# Shaping a minibinder against an archaeal metallo-beta-lactamase domain

The target was metallo-beta-lactamase domain-containing protein 1 from unclassified Theionarchaea, possibly a single domain of it: MQLSCLMDLKIFIIGDLLLEVSEEPDWSVYMKKMKYGGTGASTVTLLKGEKTLLVDTGFEREGDTTPINEEKNHEKLKWLLQQEGLTPQDVDYVFLTHLHRDHAGNFALFDNATFFMSAYEYERCHIPRSESVDDNDEIMEGVTVLYTQGHTKGHSSVKVHLEDTIVVAGDVIVSLTYFLKGTFWCYNQDYYSDEASEQSVKKIIDSADYIIPGHGSIFKVK

The starting design was a 92-residue minibinder: MEFDEEEYDVDNVEGVAESLAKAVVEAGKINKNKKVIKLLLKAMEEMDEEGMERFIDIMLELKEKGADHFKEIIKTKEDVRELILFLKLLNE

Predicted structure:
Amino acid sequence: MQLSCLMDLKIFIIGDLLLEVSEEPDWSVYMKKMKYGGTGASTVTLLKGEKTLLVDTGFEREGDTTPINEEKNHEKLKWLLQQEGLTPQDVDYVFLTHLHRDHAGNFALFDNATFFMSAYEYERCHIPRSESVDDNDEIMEGVTVLYTQGHTKGHSSVKVHLEDTIVVAGDVIVSLTYFLKGTFWCYNQDYYSDEASEQSVKKIIDSADYIIPGHGSIFKVK
Amino acid sequence: MEFDEEEYDVDNVEGVAESLAKAVVEAGKINKNKKVIKLLLKAMEEMDEEGMERFIDIMLELKEKGADHFKEIIKTKEDVRELILFLKLLNE
């Protein structure tokens, strides 16, 4: 059986936290985030199967006080796609874990894609060709939606069924450090709750062999 | 201790700015980060976009420079109102 060979997963961009200055950021880090834009790019995951799917789009700034450069962000993604033999027009689907700028900010580059997101995020979405998805929906063979409320009320993840199960978590698990400490990035204005975040992380742990965090590289759960 | 917003005359910026700056800086130091952030967010719900930008700038300058720099940081009635709102929420 070659089902595991039908889909390739590649971490396209390894995200980071530009304003990470301590184990737990103080309120001034949050204020700087609001004034100068987001963190570094979100982790961006490319899935190549019967359809080409991107999970989040990145959207980074170069420093904690540097304005975001939209054109540079678009050029970076075009370059990365080109290395895979793709153009932005070749992306069939974009899944958005949530609508924060560092995850959704390159949406305009993908004017041929269908954008998937949770029902709650869909109601607040201005992106053309958007569709809402429900918890446990299969958006393409081997890729299912996982509602993971906490970071935002409408936050969701995708579960990728290869030989192992990989969860592309988004910001409910911002990094390995936050995962290991059992804590959450809770400093966004639309943060939903610690209780929801705890339930979502448990839901992810119960089903995942590996986690791709919102702002970091893949790590093994066990 | 009950917060008394009448202690701060919004129309007398020069008269209240120093004590207001000291109160805001101290509140940011003695309270847990998570509490301070939630109150900052709640205060900003009462503001328009321009107000939020001013408020963010004031809070950052107070943290970086300290309360002794109140004259260059707290200049208008609007600045005073925003900081009073934050302190009021802290005492609820």

The site spanned the target's helical residues from W27 to K35, the preceding loop from E24 to D26, a helical patch from L176 to L180, strand residue Y210 and the tail from S217 to K222. All structures and binding effects described here were computed, and none was tested experimentally. Every mutation was made in the binder, on the best design so far.

## Binder helices 2 and 3

Trial 1 changed M to W at position 59, in helix 3. The starting design could not be placed reliably on the target, so M59 had no assignable partners. Predicted binding deteriorated. The variant could not be placed either, leaving no contacts to explain why.

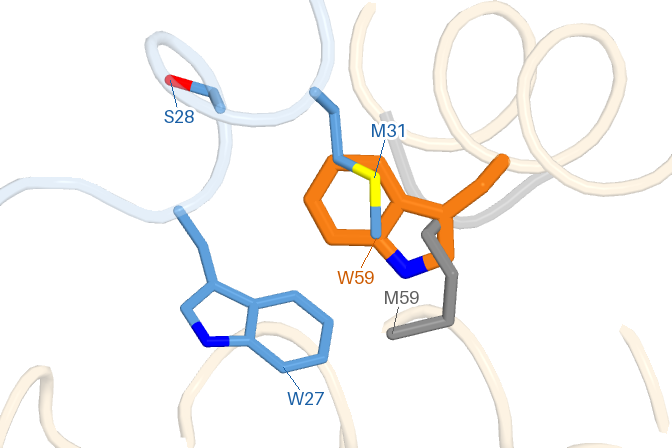
M to W at position 59 near target W27, S28 and M31, with the old side chain gray, the new one orange and target residues blue. These views use one predicted model apiece and draw its polar contacts as dashes; the description keeps to bonds found in a majority of the models.

Trial 2 changed I to D at position 37 and E to L at position 45, both in helix 2 and without known partners. Applied to the starting design, the pair disfavored binding in the model. Docking remained uncertain, and the cause unclear.

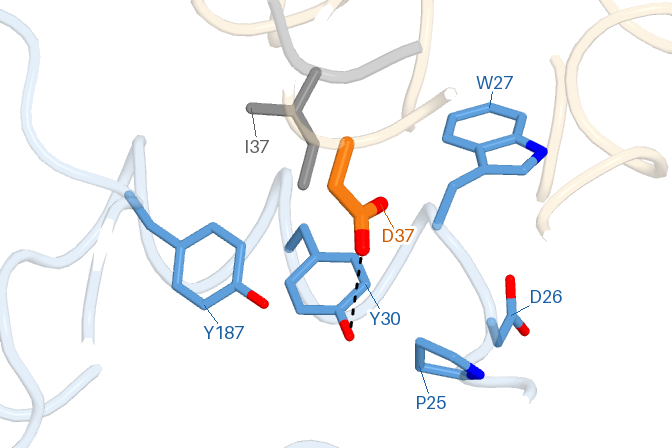
I to D at position 37, with target P25, W27 and Y30.

Trial 3 combined N to L at position 33 in helix 2 with D to Q at position 57 in helix 3, again without established contacts. Following these mutations, the complex showed impaired predicted binding. No dependable arrangement emerged to account for it.

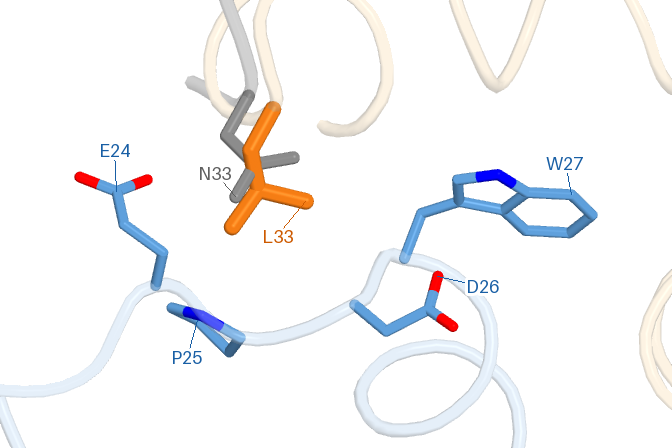
N to L at position 33, with target E24 to W27.

Trial 4 removed two charges of unknown role, through K to N at position 34 in helix 2 and D to A at position 57. If these mutations were made, binding would probably be compromised. The interface stayed undefined, and the starting design remained in place.

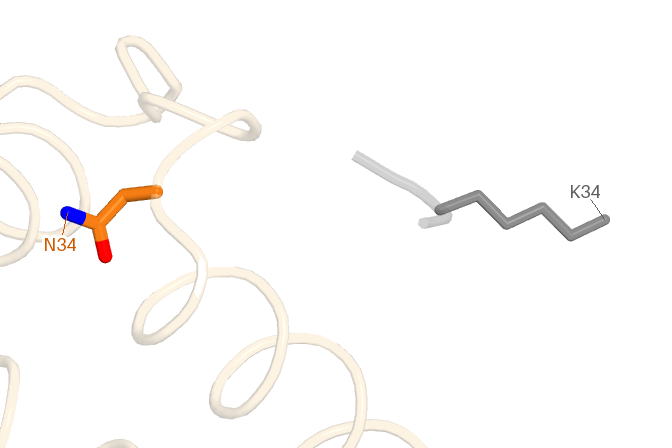
K to N at position 34, with no target residue close enough to be drawn.

Trial 5 changed E to A at position 49 and K to E at position 63, two helix 3 residues with no defined partners. The variant was predicted to bind tighter than the starting design and became the best design so far. It also docked convincingly. Binder A49 nestled against target F179, L180 and F219 and formed a backbone-to-backbone hydrogen bond with target K220. Binder E63 lay against target W27 and hydrogen-bonded to S28, although near the like-charged D26. A small nonpolar residue plausibly suited the hydrophobic patch better than glutamate, but this trial could not apportion the credit.

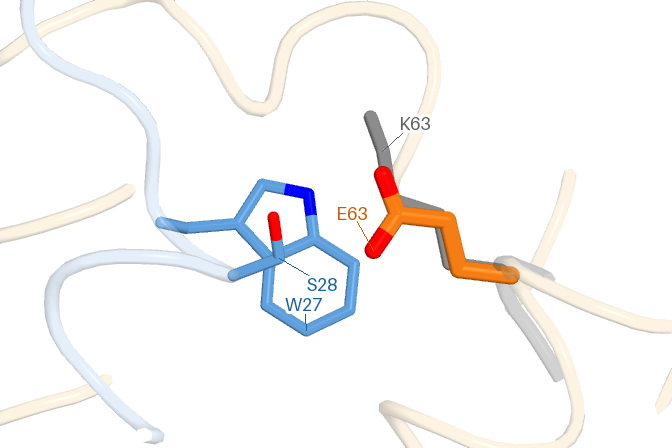
K to E at position 63, with target W27 and S28.

## The surface around target W27

Trial 6 changed I to F at position 37, where isoleucine rested on target P25 and W27. Predicted binding remained comparable, and the mutation was not kept. Phenylalanine held those contacts and also reached target Y30, suggesting room for a ring but little to gain from one.

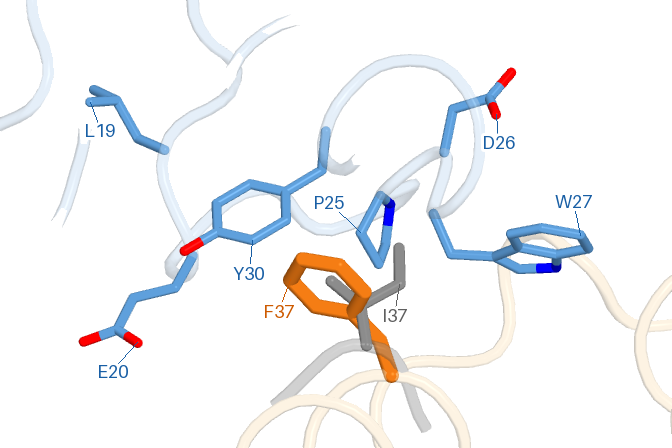
I to F at position 37, with target P25, W27 and Y30.

Trial 7 changed E to D at position 45, which grazed target Y210 and K220, and L to Y at position 60 in helix 3, which lay against target S28 and K32. Together they strongly disfavored binding in the model, and the binder lost its defined placement. Tyrosine may have crowded the target helix, though the shortened acid could also have contributed.

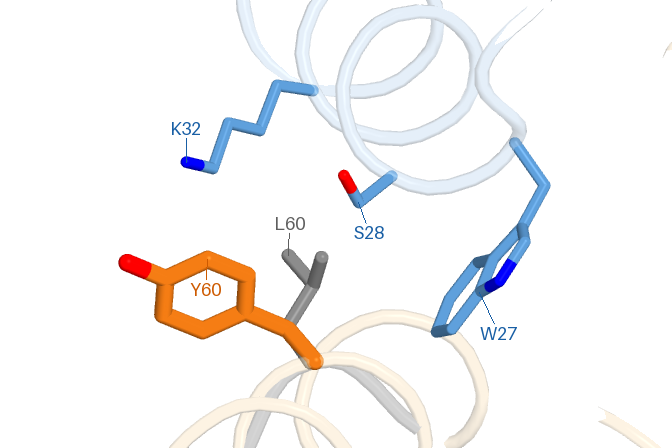
L to Y at position 60, with target W27, S28 and K32.

Trial 8 changed G to A at position 28 in helix 1, where glycine only brushed target W27. Following this mutation, the complex showed improved predicted binding, and the alanine was carried forward. Its methyl group pressed against the tryptophan. Binder N33 gained contacts with target P25 and D26 and a hydrogen bond to the W27 backbone, while binder E63 lost both its proximity to target D26 and its bond to S28. The methyl probably filled a small gap, and alanine may also have steadied the helix.

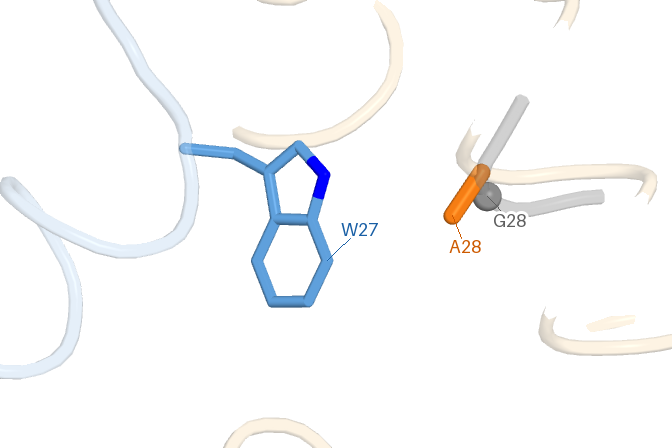
G to A at position 28, with target W27.

Trial 9 changed A to G at position 28, beside target W27, and A to D at position 49, against target F179, L180 and F219. With these mutations, binding would probably be severely compromised. No reliable docking survived. Because the trial 5 design had docked with G28, aspartate was implicated, most likely through the cost of burying a charge among hydrophobic side chains.

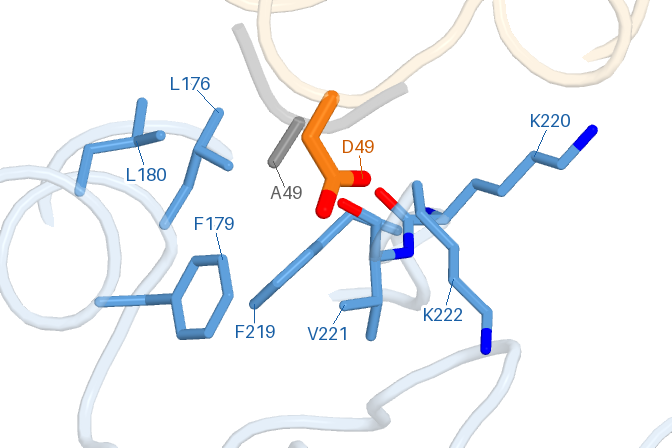
A to D at position 49, with target F179, L180, F219 and K220.

Trial 10 changed I to L at position 37, then touching target P25, W27 and Y30, and E to K at position 53 in helix 3, which contacted target L180 and formed a salt bridge with K35. The variant was predicted to bind far more weakly than the best design so far and could not be positioned with confidence. Repulsion between the new lysine and target K35 was the likelier cause, since position 37 had tolerated phenylalanine, but neither mutation was tested alone.

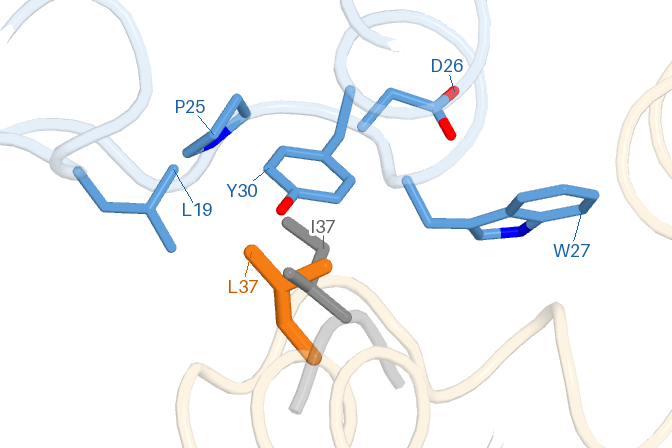
I to L at position 37, with target P25, W27 and Y30.

Trial 11 changed V to A at position 36 in helix 2, another neighbor of target W27. Computed binding deteriorated. Alanine scarcely reached the ring, suggesting that valine's extra carbons had supplied useful packing. Binder M59 replaced M44 against target M31, and binder E63 again approached target D26.

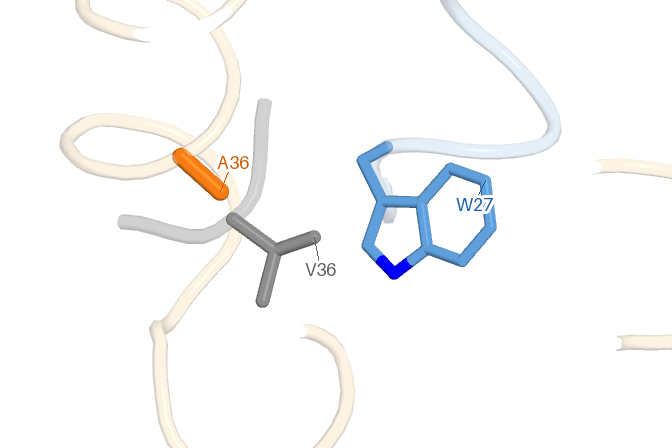
V to A at position 36, with target W27.

Trial 12 paired V to L at position 36, against target W27, with M to W at position 52 in helix 3, against target L176 and F219. Applied to the best design so far, the pair was predicted to disfavor binding heavily, and the docking became uncertain. A rigid indole may not have fitted where flexible methionine did, although leucine's different branching could also have mattered.

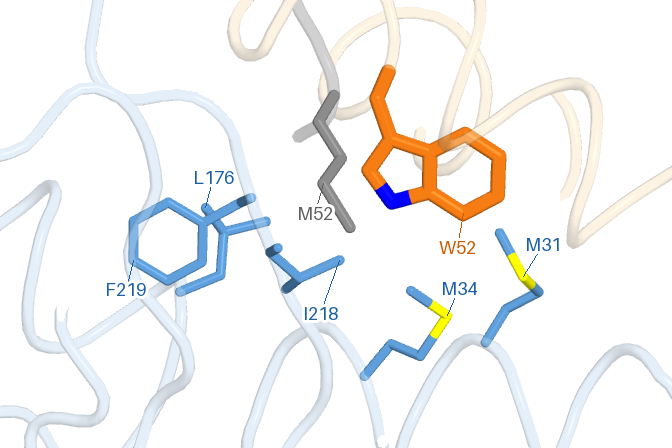
M to W at position 52, with target M34, L176 and F219.

Trial 13 changed V to T at position 36, altering the same contact with target W27. The modeled complex showed impaired binding. Threonine still touched the ring, but binder N33 lost its hydrogen bond to the W27 backbone. As threonine nearly matches valine in shape, the result suggested a preference for a nonpolar surface.

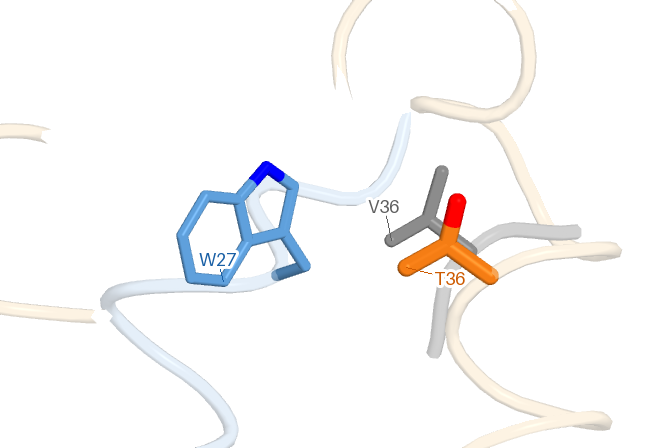
V to T at position 36, with target W27.

## The central helical face and the target's tail

Trial 14 changed two helix 3 residues: E to L at position 50, which skimmed target L180, and M to R at position 52, which sat against target L176 and F219. These mutations would probably compromise binding greatly. The binder shifted, leaving L50 without a stable partner and R52 only grazing target Q189, while binder N33 and I37 left target P25. The hydrophobic patch probably could not accommodate arginine's charge, though that effect was not isolated.

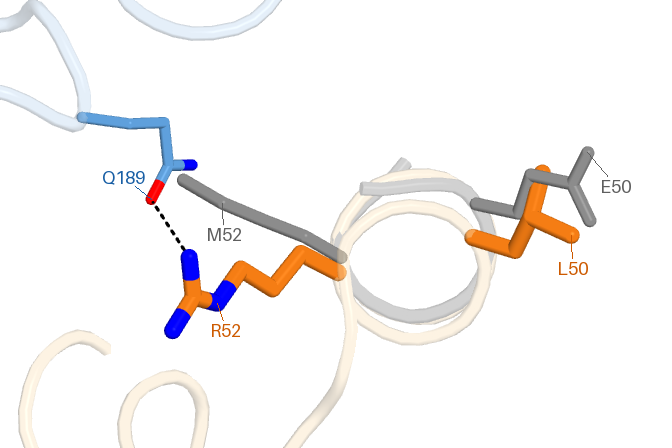
M to R at position 52 and E to L at position 50, with target Q189.

Trial 15 changed M to T at position 59, which contacted target W27, and L to K at position 60, which lay along target S28, M31 and K32. The variant was expected to bind much more weakly, and no trustworthy complex was obtained. Threonine offered less nonpolar reach and lysine brought positive charge beside target K32, so either could have been responsible.

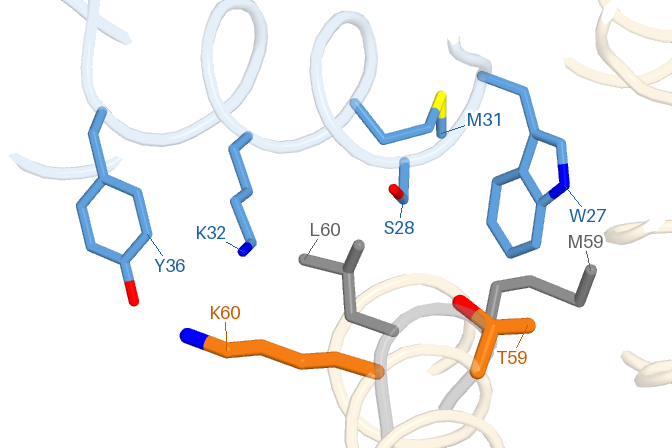
L to K at position 60 and M to T at position 59, with target W27, S28, M31 and K32.

Trial 16 changed A to S at position 28, beside target W27, and I to T at position 56 in helix 3, against target M31 and K35. Predicted binding deteriorated sharply, and the binder no longer settled in a clear position. Both mutations put hydroxyl groups into largely nonpolar contacts, probably at a cost in desolvation.

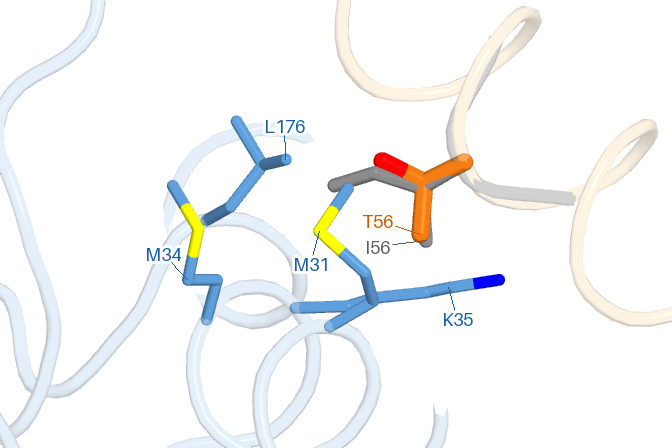
I to T at position 56, with target M31, M34 and K35.

Trial 17 changed L to Y at position 40 in helix 2, which touched target W27 and M31, and L to I at position 60, along target S28, M31 and K32. In the model, the pair strongly disfavored binding. The binder moved, with Y40 meeting target M34 and S217 and hydrogen-bonding to the I218 backbone. Binder I60 kept target M31 and K32, but binder I37 lost target P25 and W27. The new contacts apparently did not repay those lost around the tryptophan.

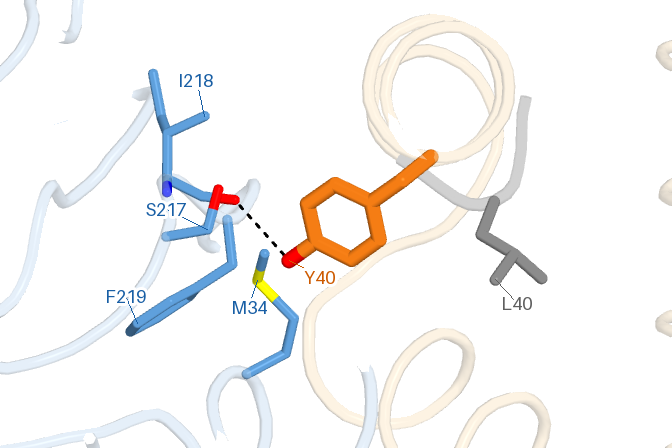
L to Y at position 40, with target M34, S217 and I218.

Trial 18 changed V to I at position 36, against target W27, and M to I at position 44 in helix 2, against target M31 and M34. Following these mutations, the complex showed improved predicted binding, and both were kept. Binder I36 stayed on the tryptophan, while I44 met target Y210 and I218. Binder L40 traded target W27 for Y30 and M34, and the backbone of binder E45 hydrogen-bonded to target K220, although binder M52 lost target F219. Fuller nonpolar packing at either position could have explained the gain.

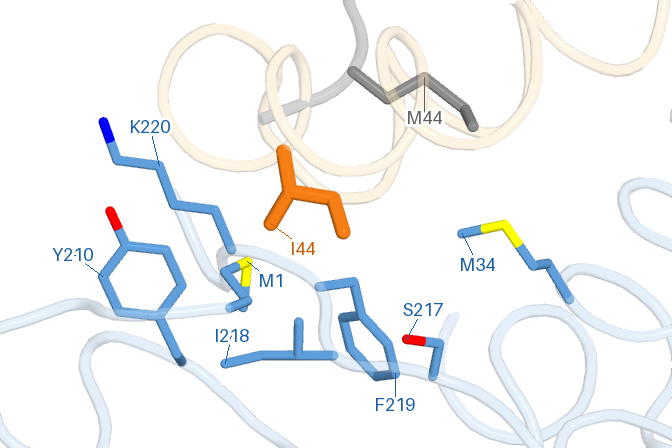
M to I at position 44, with target M34, Y210 and I218.

## The complete interface

The trial 18 variant was the overall best, with a confidently modeled interface and far better predicted binding than the start. It carried A28, I36, I44, A49 and E63: MEFDEEEYDVDNVEGVAESLAKAVVEAAKINKNKKIIKLLLKAIEEMDAEGMERFIDIMLELEEKGADHFKEIIKTKEDVRELILFLKLLNE

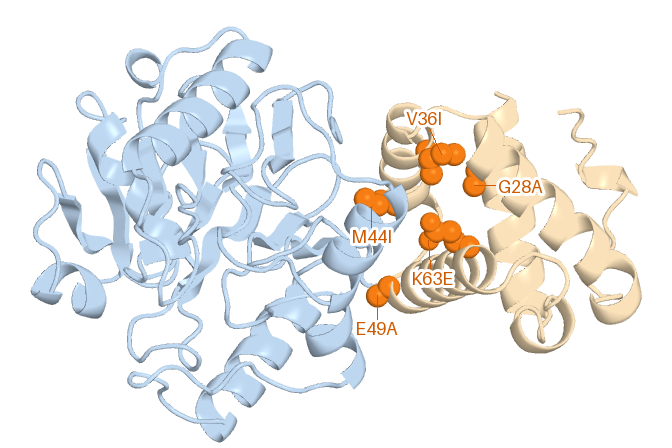
The final complex, with the target pale blue, the binder pale orange and side chains that differ from the start as orange spheres.

The predictions favored nonpolar cover for target W27, supplied by binder A28, I36, I37 and M59. Alanine did better than glycine at position 28, position 36 preferred a branched hydrophobic residue to alanine or threonine, and position 37 accepted isoleucine or phenylalanine. Binder L40, I56 and L60 extended the packing along the target helix, and I44 reached target Y210 and I218. At the hydrophobic patch around target L176, F179, L180 and F219, the models favored small, uncharged A49 beside flexible M52.

Polar contacts completed the interface. Binder E53 and D57 formed salt bridges with target K35, binder N33 hydrogen-bonded to the backbone of target P25 and W27, and the binder backbone at positions 45 and 49 engaged target K220. Binder E63 bonded to target S28 but remained close to the acidic D26.

The predictions argued against an acid at position 49 and a smaller or more polar residue at position 36. Less certainly, because these mutations came in pairs, they discouraged positive charge at positions 52, 53 and 60, hydroxyl groups at 28, 56 and 59, and bulky aromatic rings at 40, 52 and 60.